# Side-chain swaps in a minibinder against a cupin protein

A lone tryptophan sits in a loop of the target site, among tyrosines, prolines and threonines. The target is a cupin domain-containing protein from Pseudomonadota, possibly just one domain of it, and the binder is a 94-residue minibinder. All structures and binding effects here are model predictions, and experiments might show otherwise.

Target sequence: MSATAPKLAEVFAVLNPDLSVSTVPVTPSIYTDLDTNFDHFKGRVLISEYAFATDWPTWERHPAGDEVVVLLAGRVEMVLRTAEGDASICLDQPGKYVVVPAGTWHTAKTSVPTRMLFVTPGEGTENRTEL

Starting design: NKFEELLKELFKEFVEEVNKRLGKSTIIQAPAMSQAYQALEDILKKAFDKGSFSSGSISKEDIERILKANGITELSVLYEIAIEVVEKFLKRHQ

Predicted complex (target, then binder):
């Protein structure tokens, strides 16, 4: 057992329906592990960190609940497709965040190295190249 | 340009196949799709290295190596999907 706390980008946390937390190493099999080891993610929330430096190539949505996205470094324009049209929310300061309502198609745009923390009810997550 | 159009077509087919196979229980987040997009771009660049798909310039071994270089190994559910989609795409475009 390591005496040091793991980095979120290297070990994800899963909040289970009973509010206990499981940890999951980020390996090439991560998505298979999340699906098969957590009852197809029913009732679970994934706490994860990702780095990127360019626009996301897909839109995504999470039908199971609201998502929280927190900027850790860099700068990002979060684009949410709402009933009133596309809403752009600029996260330009570490600690700024956005709540993405359940079922809302969203994507991210950036041109700089960016890291974000996600709190995601992952059951039924969808990805599309275009809406 | 033609390369960008082909990359968009390839990636769209990849995402569609992922959705088809993993459907109801997908937990793959969009930033992870960025990794797959980069792998497919690298594969396509390799396939055009000699200016044509018809050259047979990329092997299954080449595809696998590029996937692994982008963090997509045989442990990933995306690995087999990517290989199958790429091979079908290249055959269709000769």

The binder meets the target mainly through helix 1, helix 2 and the connecting loop. Each mutant is made from, and compared with, the incumbent: the best design so far.

## V15Q, N19Y and P31W

What follows from V15Q and N19Y in helix 1, plus P31W in helix 2?

Prediction: Binding is greatly reduced in the calculation. Originally, Val15 rests on target Thr129, Asn19 hydrogen-bonds to the backbone of target Asn127, and Pro31 meets target Tyr50. The mutant cannot be placed reliably, and no single swap can be blamed.

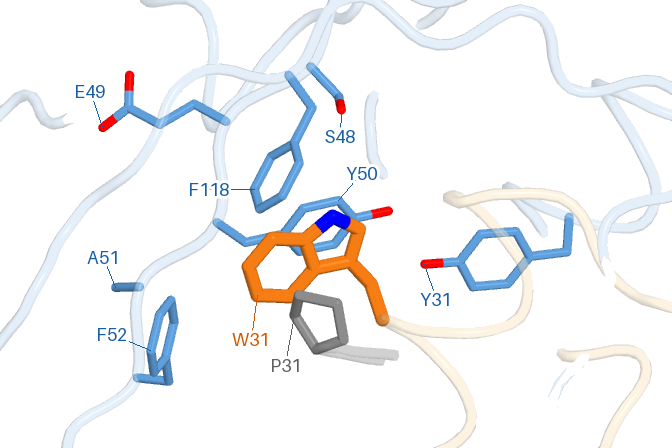
P31W overlaid on the earlier pose near target Tyr50 and Phe52, with the old side chain gray, the new orange and target residues blue. The close-ups each come from a single predicted structure, whose polar contacts are dashed; a bond that most other predictions lack is treated as absent in the text.

## I27S

How does the connecting loop respond to a small, polar serine?

Prediction: I27S leaves predicted binding about unchanged. Ile27 lies against target Leu34, Phe41, Leu46 and Gly122, while serine keeps only Gly122. The contacts do not explain why this costs so little. The starting design stays.

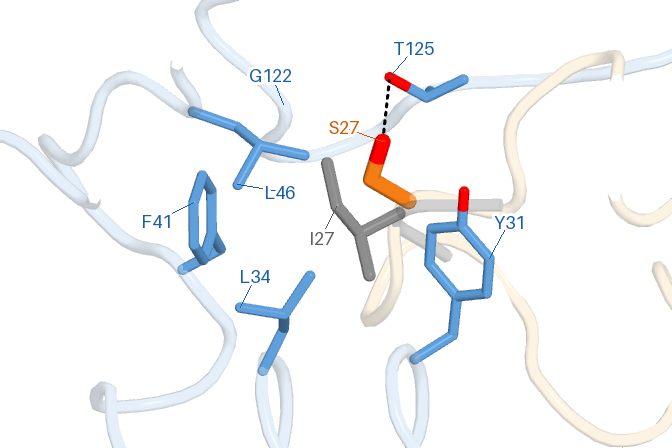
I27S beside target Leu34, Phe41, Leu46 and Gly122.

## V15R, I28G and S76T

What happens when V15R in helix 1 joins the loop swaps I28G and S76T?

Prediction: This is a large predicted loss, with no dependable pose. In the incumbent, Val15 meets target Thr129, Ile28 meets target Tyr31 and bonds through its backbone to target Asn127, and Ser76 grazes target Pro28. Losing branched hydrophobic side chains may contribute.

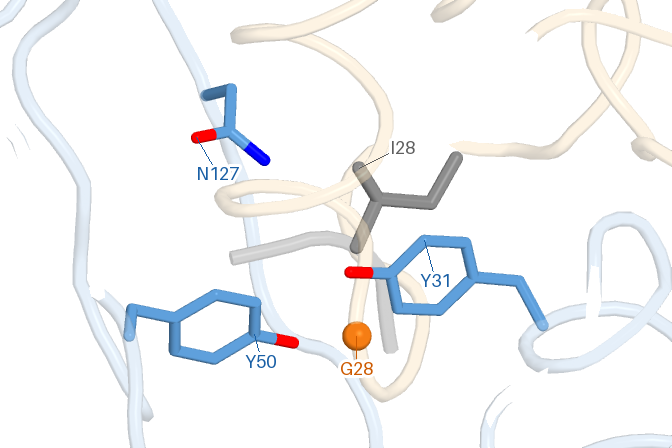
I28G overlaid on the earlier pose near target Tyr31, Tyr50 and Asn127.

## N19L, S25L and Q29M

What if these polar positions in helix 1 and the connecting loop turn hydrophobic?

Prediction: Computed binding holds about level, so the incumbent stays. Leu19 touches target Asn127 without the former hydrogen bond. Position 25 moves from target His40 to Tyr31, Thr32 and Asp35. Position 29 trades hydrogen bonds with target Ser48, Tyr50 and Thr120 for a backbone bond to Glu60. The pose shifts, and new contacts may offset those lost.

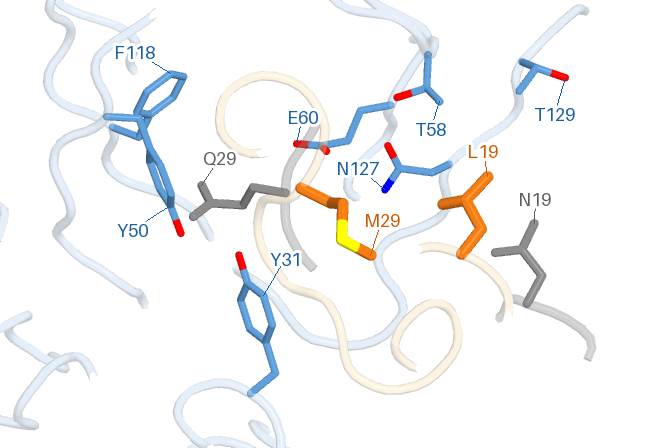
Q29M and N19L with target Tyr50, Glu60 and Asn127.

## F11Q and V15Q

How does helix 1 fare with glutamine at both positions?

Prediction: The mutant is predicted to bind far worse. Phe11 had covered target Pro57, Thr58 and Thr129, with Val15 also against that last threonine. No trustworthy pose remains, suggesting that this helix face needs nonpolar character.

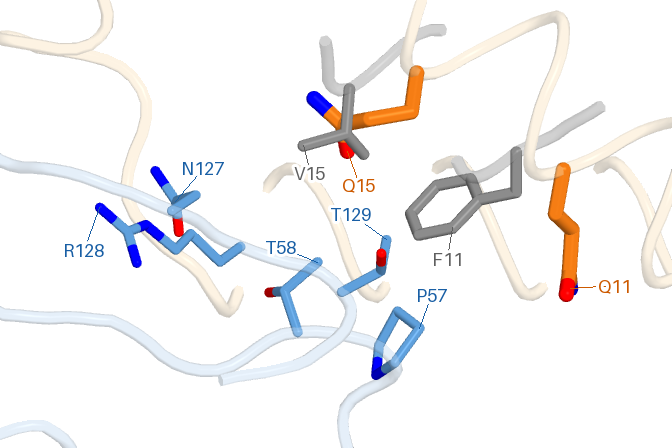
F11Q and V15Q near target Pro57, Thr58 and Thr129.

## M33Y

What does tyrosine do in place of methionine in helix 2?

Prediction: M33Y is predicted to boost binding, and the mutant becomes the incumbent. Both side chains contact target Thr58 and Asn127, but the rigid ring may fit them more snugly. Elsewhere, binder Ser25 leaves target His40.

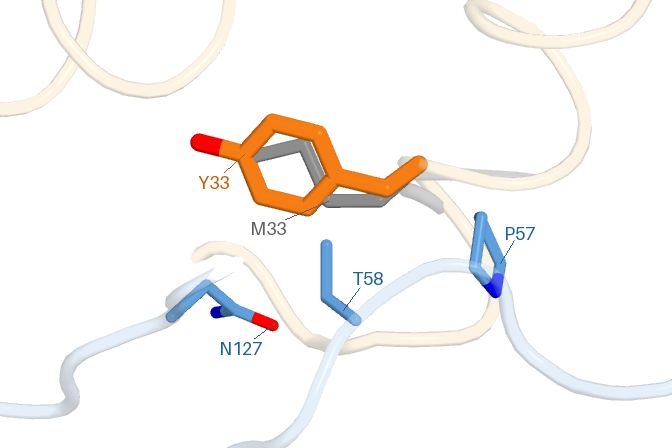
M33Y beside target Pro57, Thr58 and Asn127.

## K12R and L75N

What comes of pairing K12R in helix 1 with L75N in a later loop?

Prediction: The pair is disfavored by the calculation. Lys12's salt bridge to target Glu130 gives way to an arginine contact with target Thr129. Leu75 only skims target Pro28 and Ser29; Asn75 settles on that proline as binder Thr73 loses it. Either swap could be responsible.

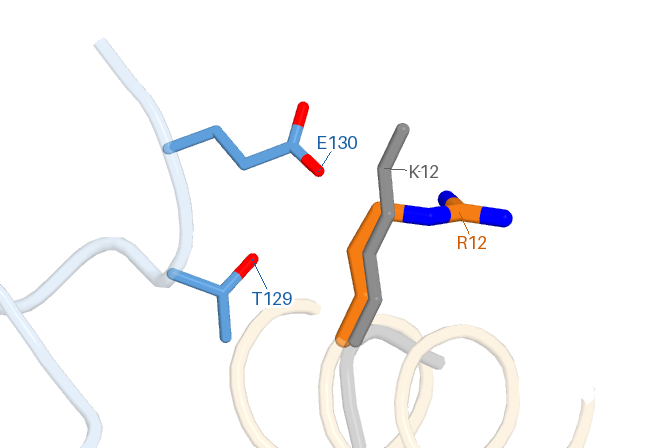
K12R with target Thr129 and Glu130.

## I28A

Does trimming this connecting-loop isoleucine to alanine matter?

Prediction: With I28A, predicted binding is reduced. Alanine retains the contact with target Tyr31 and the backbone bond to target Asn127, and binder Lys24 even gains target Gly124. The contacts offer no clear cause, though isoleucine may bury more surface or steady the loop.

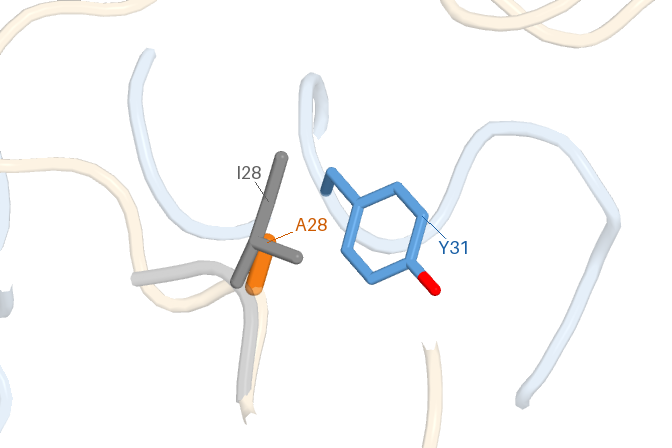
I28A beside target Tyr31.

## K12R

What does this swap do alone?

Prediction: K12R leaves modelled binding essentially unchanged and is not kept. Arginine gives up the salt bridge with target Glu130 and just brushes Thr129. The bridge seems dispensable, so the earlier loss probably reflects L75N or the combination.

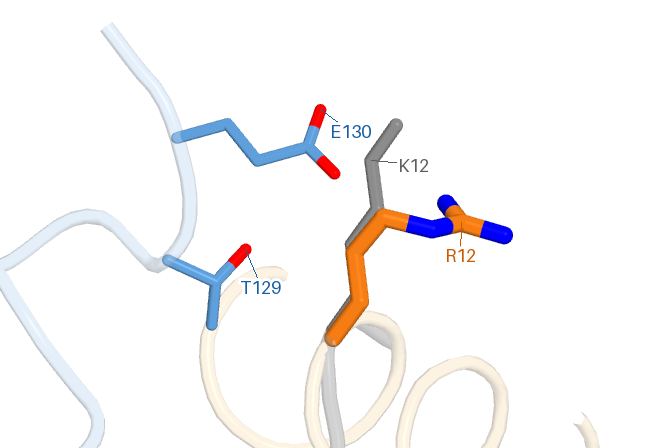
K12R near target Thr129 and Glu130.

## L75I

How does isoleucine compare with leucine in the later loop?

Prediction: L75I makes little difference to computed binding, and the incumbent stays. Ile75 sits more fully against target Pro28 and Ser29, but that closer contact apparently adds little.

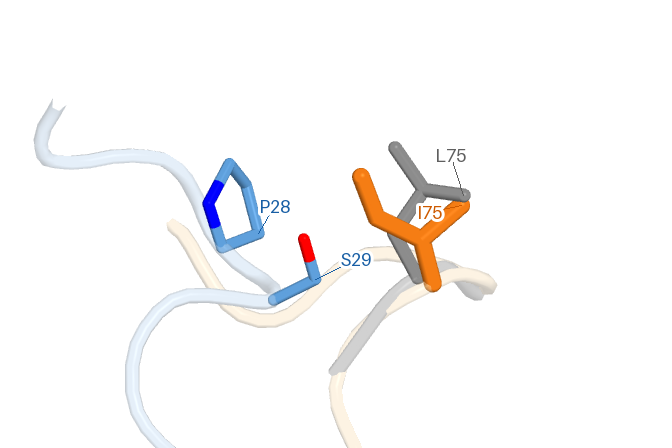
L75I beside target Pro28 and Ser29.

## K24N, I28G and V77Y

What is the combined effect of these loop swaps?

Prediction: They are predicted to diminish binding sharply. Asn24 reaches target His40 and Tyr77 reaches target Tyr31, replacing faint contacts. Gly28, however, loses target Tyr31 and the backbone bond to Asn127, while binder Gln29 loses its bonds to target Ser48 and Tyr50. Glycine may loosen the loop, consistent with I28A, but its effect is not isolated.

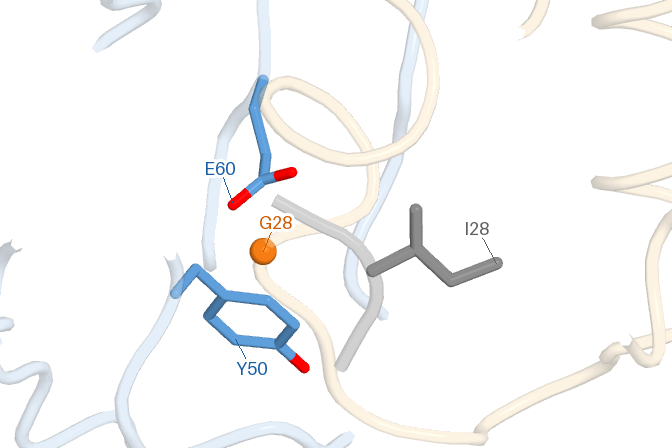
I28G near target Tyr50 and Glu60, with the old binder overlaid on the new pose.

## I27F and T73D

What results from I27F in the connecting loop with T73D in the later loop?

Prediction: The calculation favors this mutant, and both swaps carry forward. Phe27 keeps target Leu34, Phe41 and Gly122, leaves Tyr31, and adds Leu46, Thr120 and Thr125. Asp73 touches target Pro28 as threonine did. Binder Gln29 switches a hydrogen bond from target Thr120 to Tyr31. Fuller occupation of a largely hydrophobic pocket is plausible, although neither swap is tested alone.

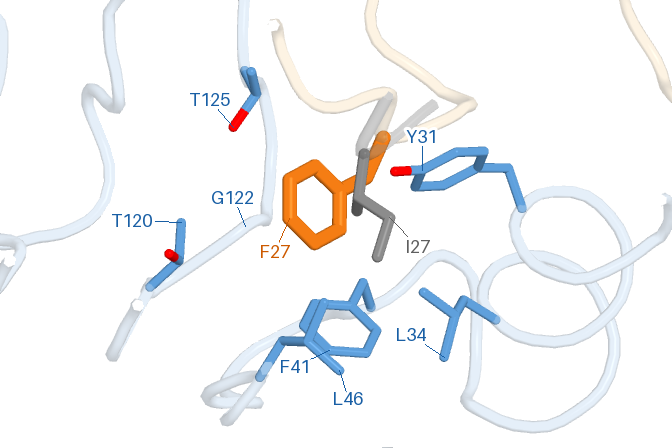
I27F among target Leu34, Phe41, Leu46, Thr120 and Thr125.

## P31Y, S34L and L75K

How do P31Y and S34L in helix 2 fare alongside the loop swap L75K?

Prediction: Together they bring a predicted gain and a new incumbent. Binder Tyr31 keeps target Tyr50 but gives up proline's contacts with Trp56 and Phe118. Binder Leu34 lies against target Phe52 and Pro57, where serine hardly reached the surface. Lys75 still meets target Ser29. Added nonpolar contact may help, but the credit cannot be divided.

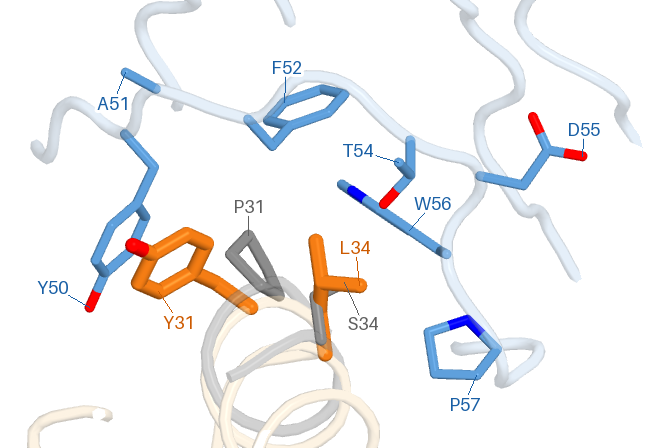
P31Y and S34L with target Tyr50, Phe52, Trp56 and Pro57.

## A32Y and Y33R

What happens when these helix 2 neighbors change together?

Prediction: Modelled binding falls steeply. Arg33 keeps target Thr58 and Asn127, adding hydrogen bonds to them and a salt bridge to Glu60. Tyr32 extends alanine's contact with target Tyr31 to Ile30. Yet binder Phe27 loses target Leu46, Thr120 and Gly122. Added bulk or the cost of burying a charge may outweigh the new bonds.

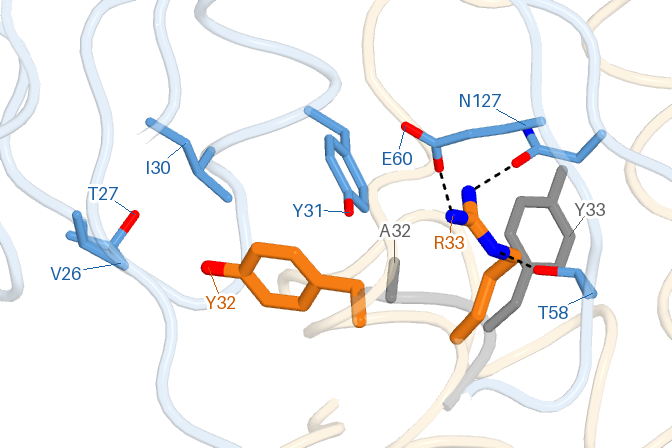
A32Y and Y33R near target Ile30, Tyr31, Thr58, Glu60 and Asn127.

## K24Y, Y33S and S76W

What do the loop swaps K24Y and S76W do with Y33S in helix 2?

Prediction: The set is strongly disfavored by the calculation, which finds no reliable placement. In the incumbent, Lys24 meets target Glu126, Tyr33 meets target Thr58 and Asn127, and Ser76 skims target Pro28. Any of the swaps could contribute.

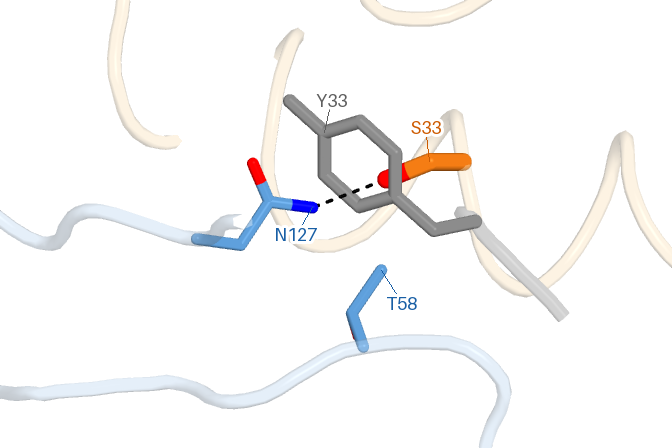
Y33S with target Thr58 and Asn127.

## Y33S

How does the serine swap fare by itself?

Prediction: The Y33S mutant is predicted to bind far worse. Serine scarcely reaches target Thr58 and Asn127, where the ring had rested. Binder Ile28 also loses target Tyr31, and Gln29 its bond to target Ser48, suggesting that Tyr33 helps seat the neighboring loop.

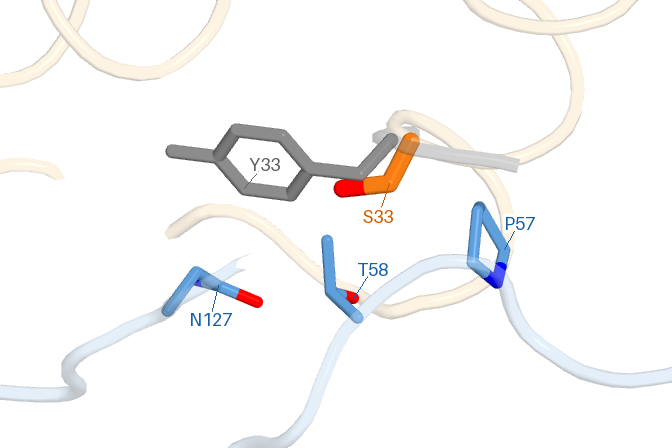
Y33S beside target Pro57, Thr58 and Asn127.

## What this target wants

The best design carries I27F, P31Y, M33Y, S34L, T73D and L75K. It is predicted to bind far better than the start, with a confidently modelled interface.

Final design: NKFEELLKELFKEFVEEVNKRLGKSTFIQAYAYLQAYQALEDILKKAFDKGSFSSGSISKEDIERILKANGIDEKSVLYEIAIEVVEKFLKRHQ

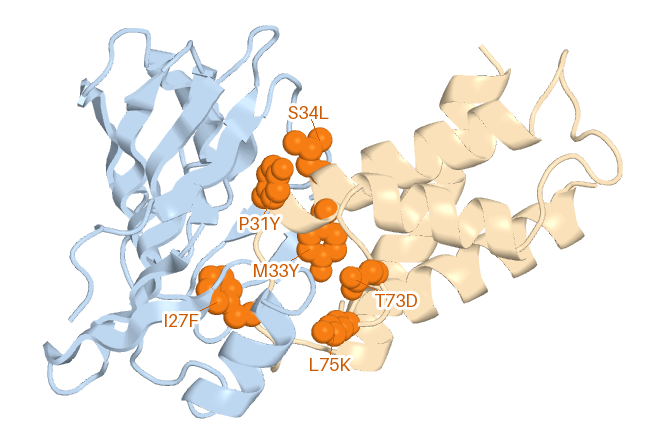
The final complex, with the target pale blue, the binder pale orange and side chains changed from the start as orange spheres.

The predictions favor an interface centered on binder positions 27 to 34. The clearest preferences are tyrosine at 33, against target Thr58 and Asn127, and isoleucine over smaller residues at 28, against target Tyr31. Binder Phe27, Tyr31 and Leu34 suit nearby hydrophobic surfaces, though each is favored only in combination. Binder Gln29 supplies hydrogen bonds that may be replaceable, while Phe11 and Val15 provide a nonpolar helix face. Positions 12 and 75 tolerate conservative swaps.

The calculations disfavor shrinking 28 or 33, making 11 and 15 both polar, and pairing tyrosine at 32 with arginine at 33, despite the extra bonds that pairing forms.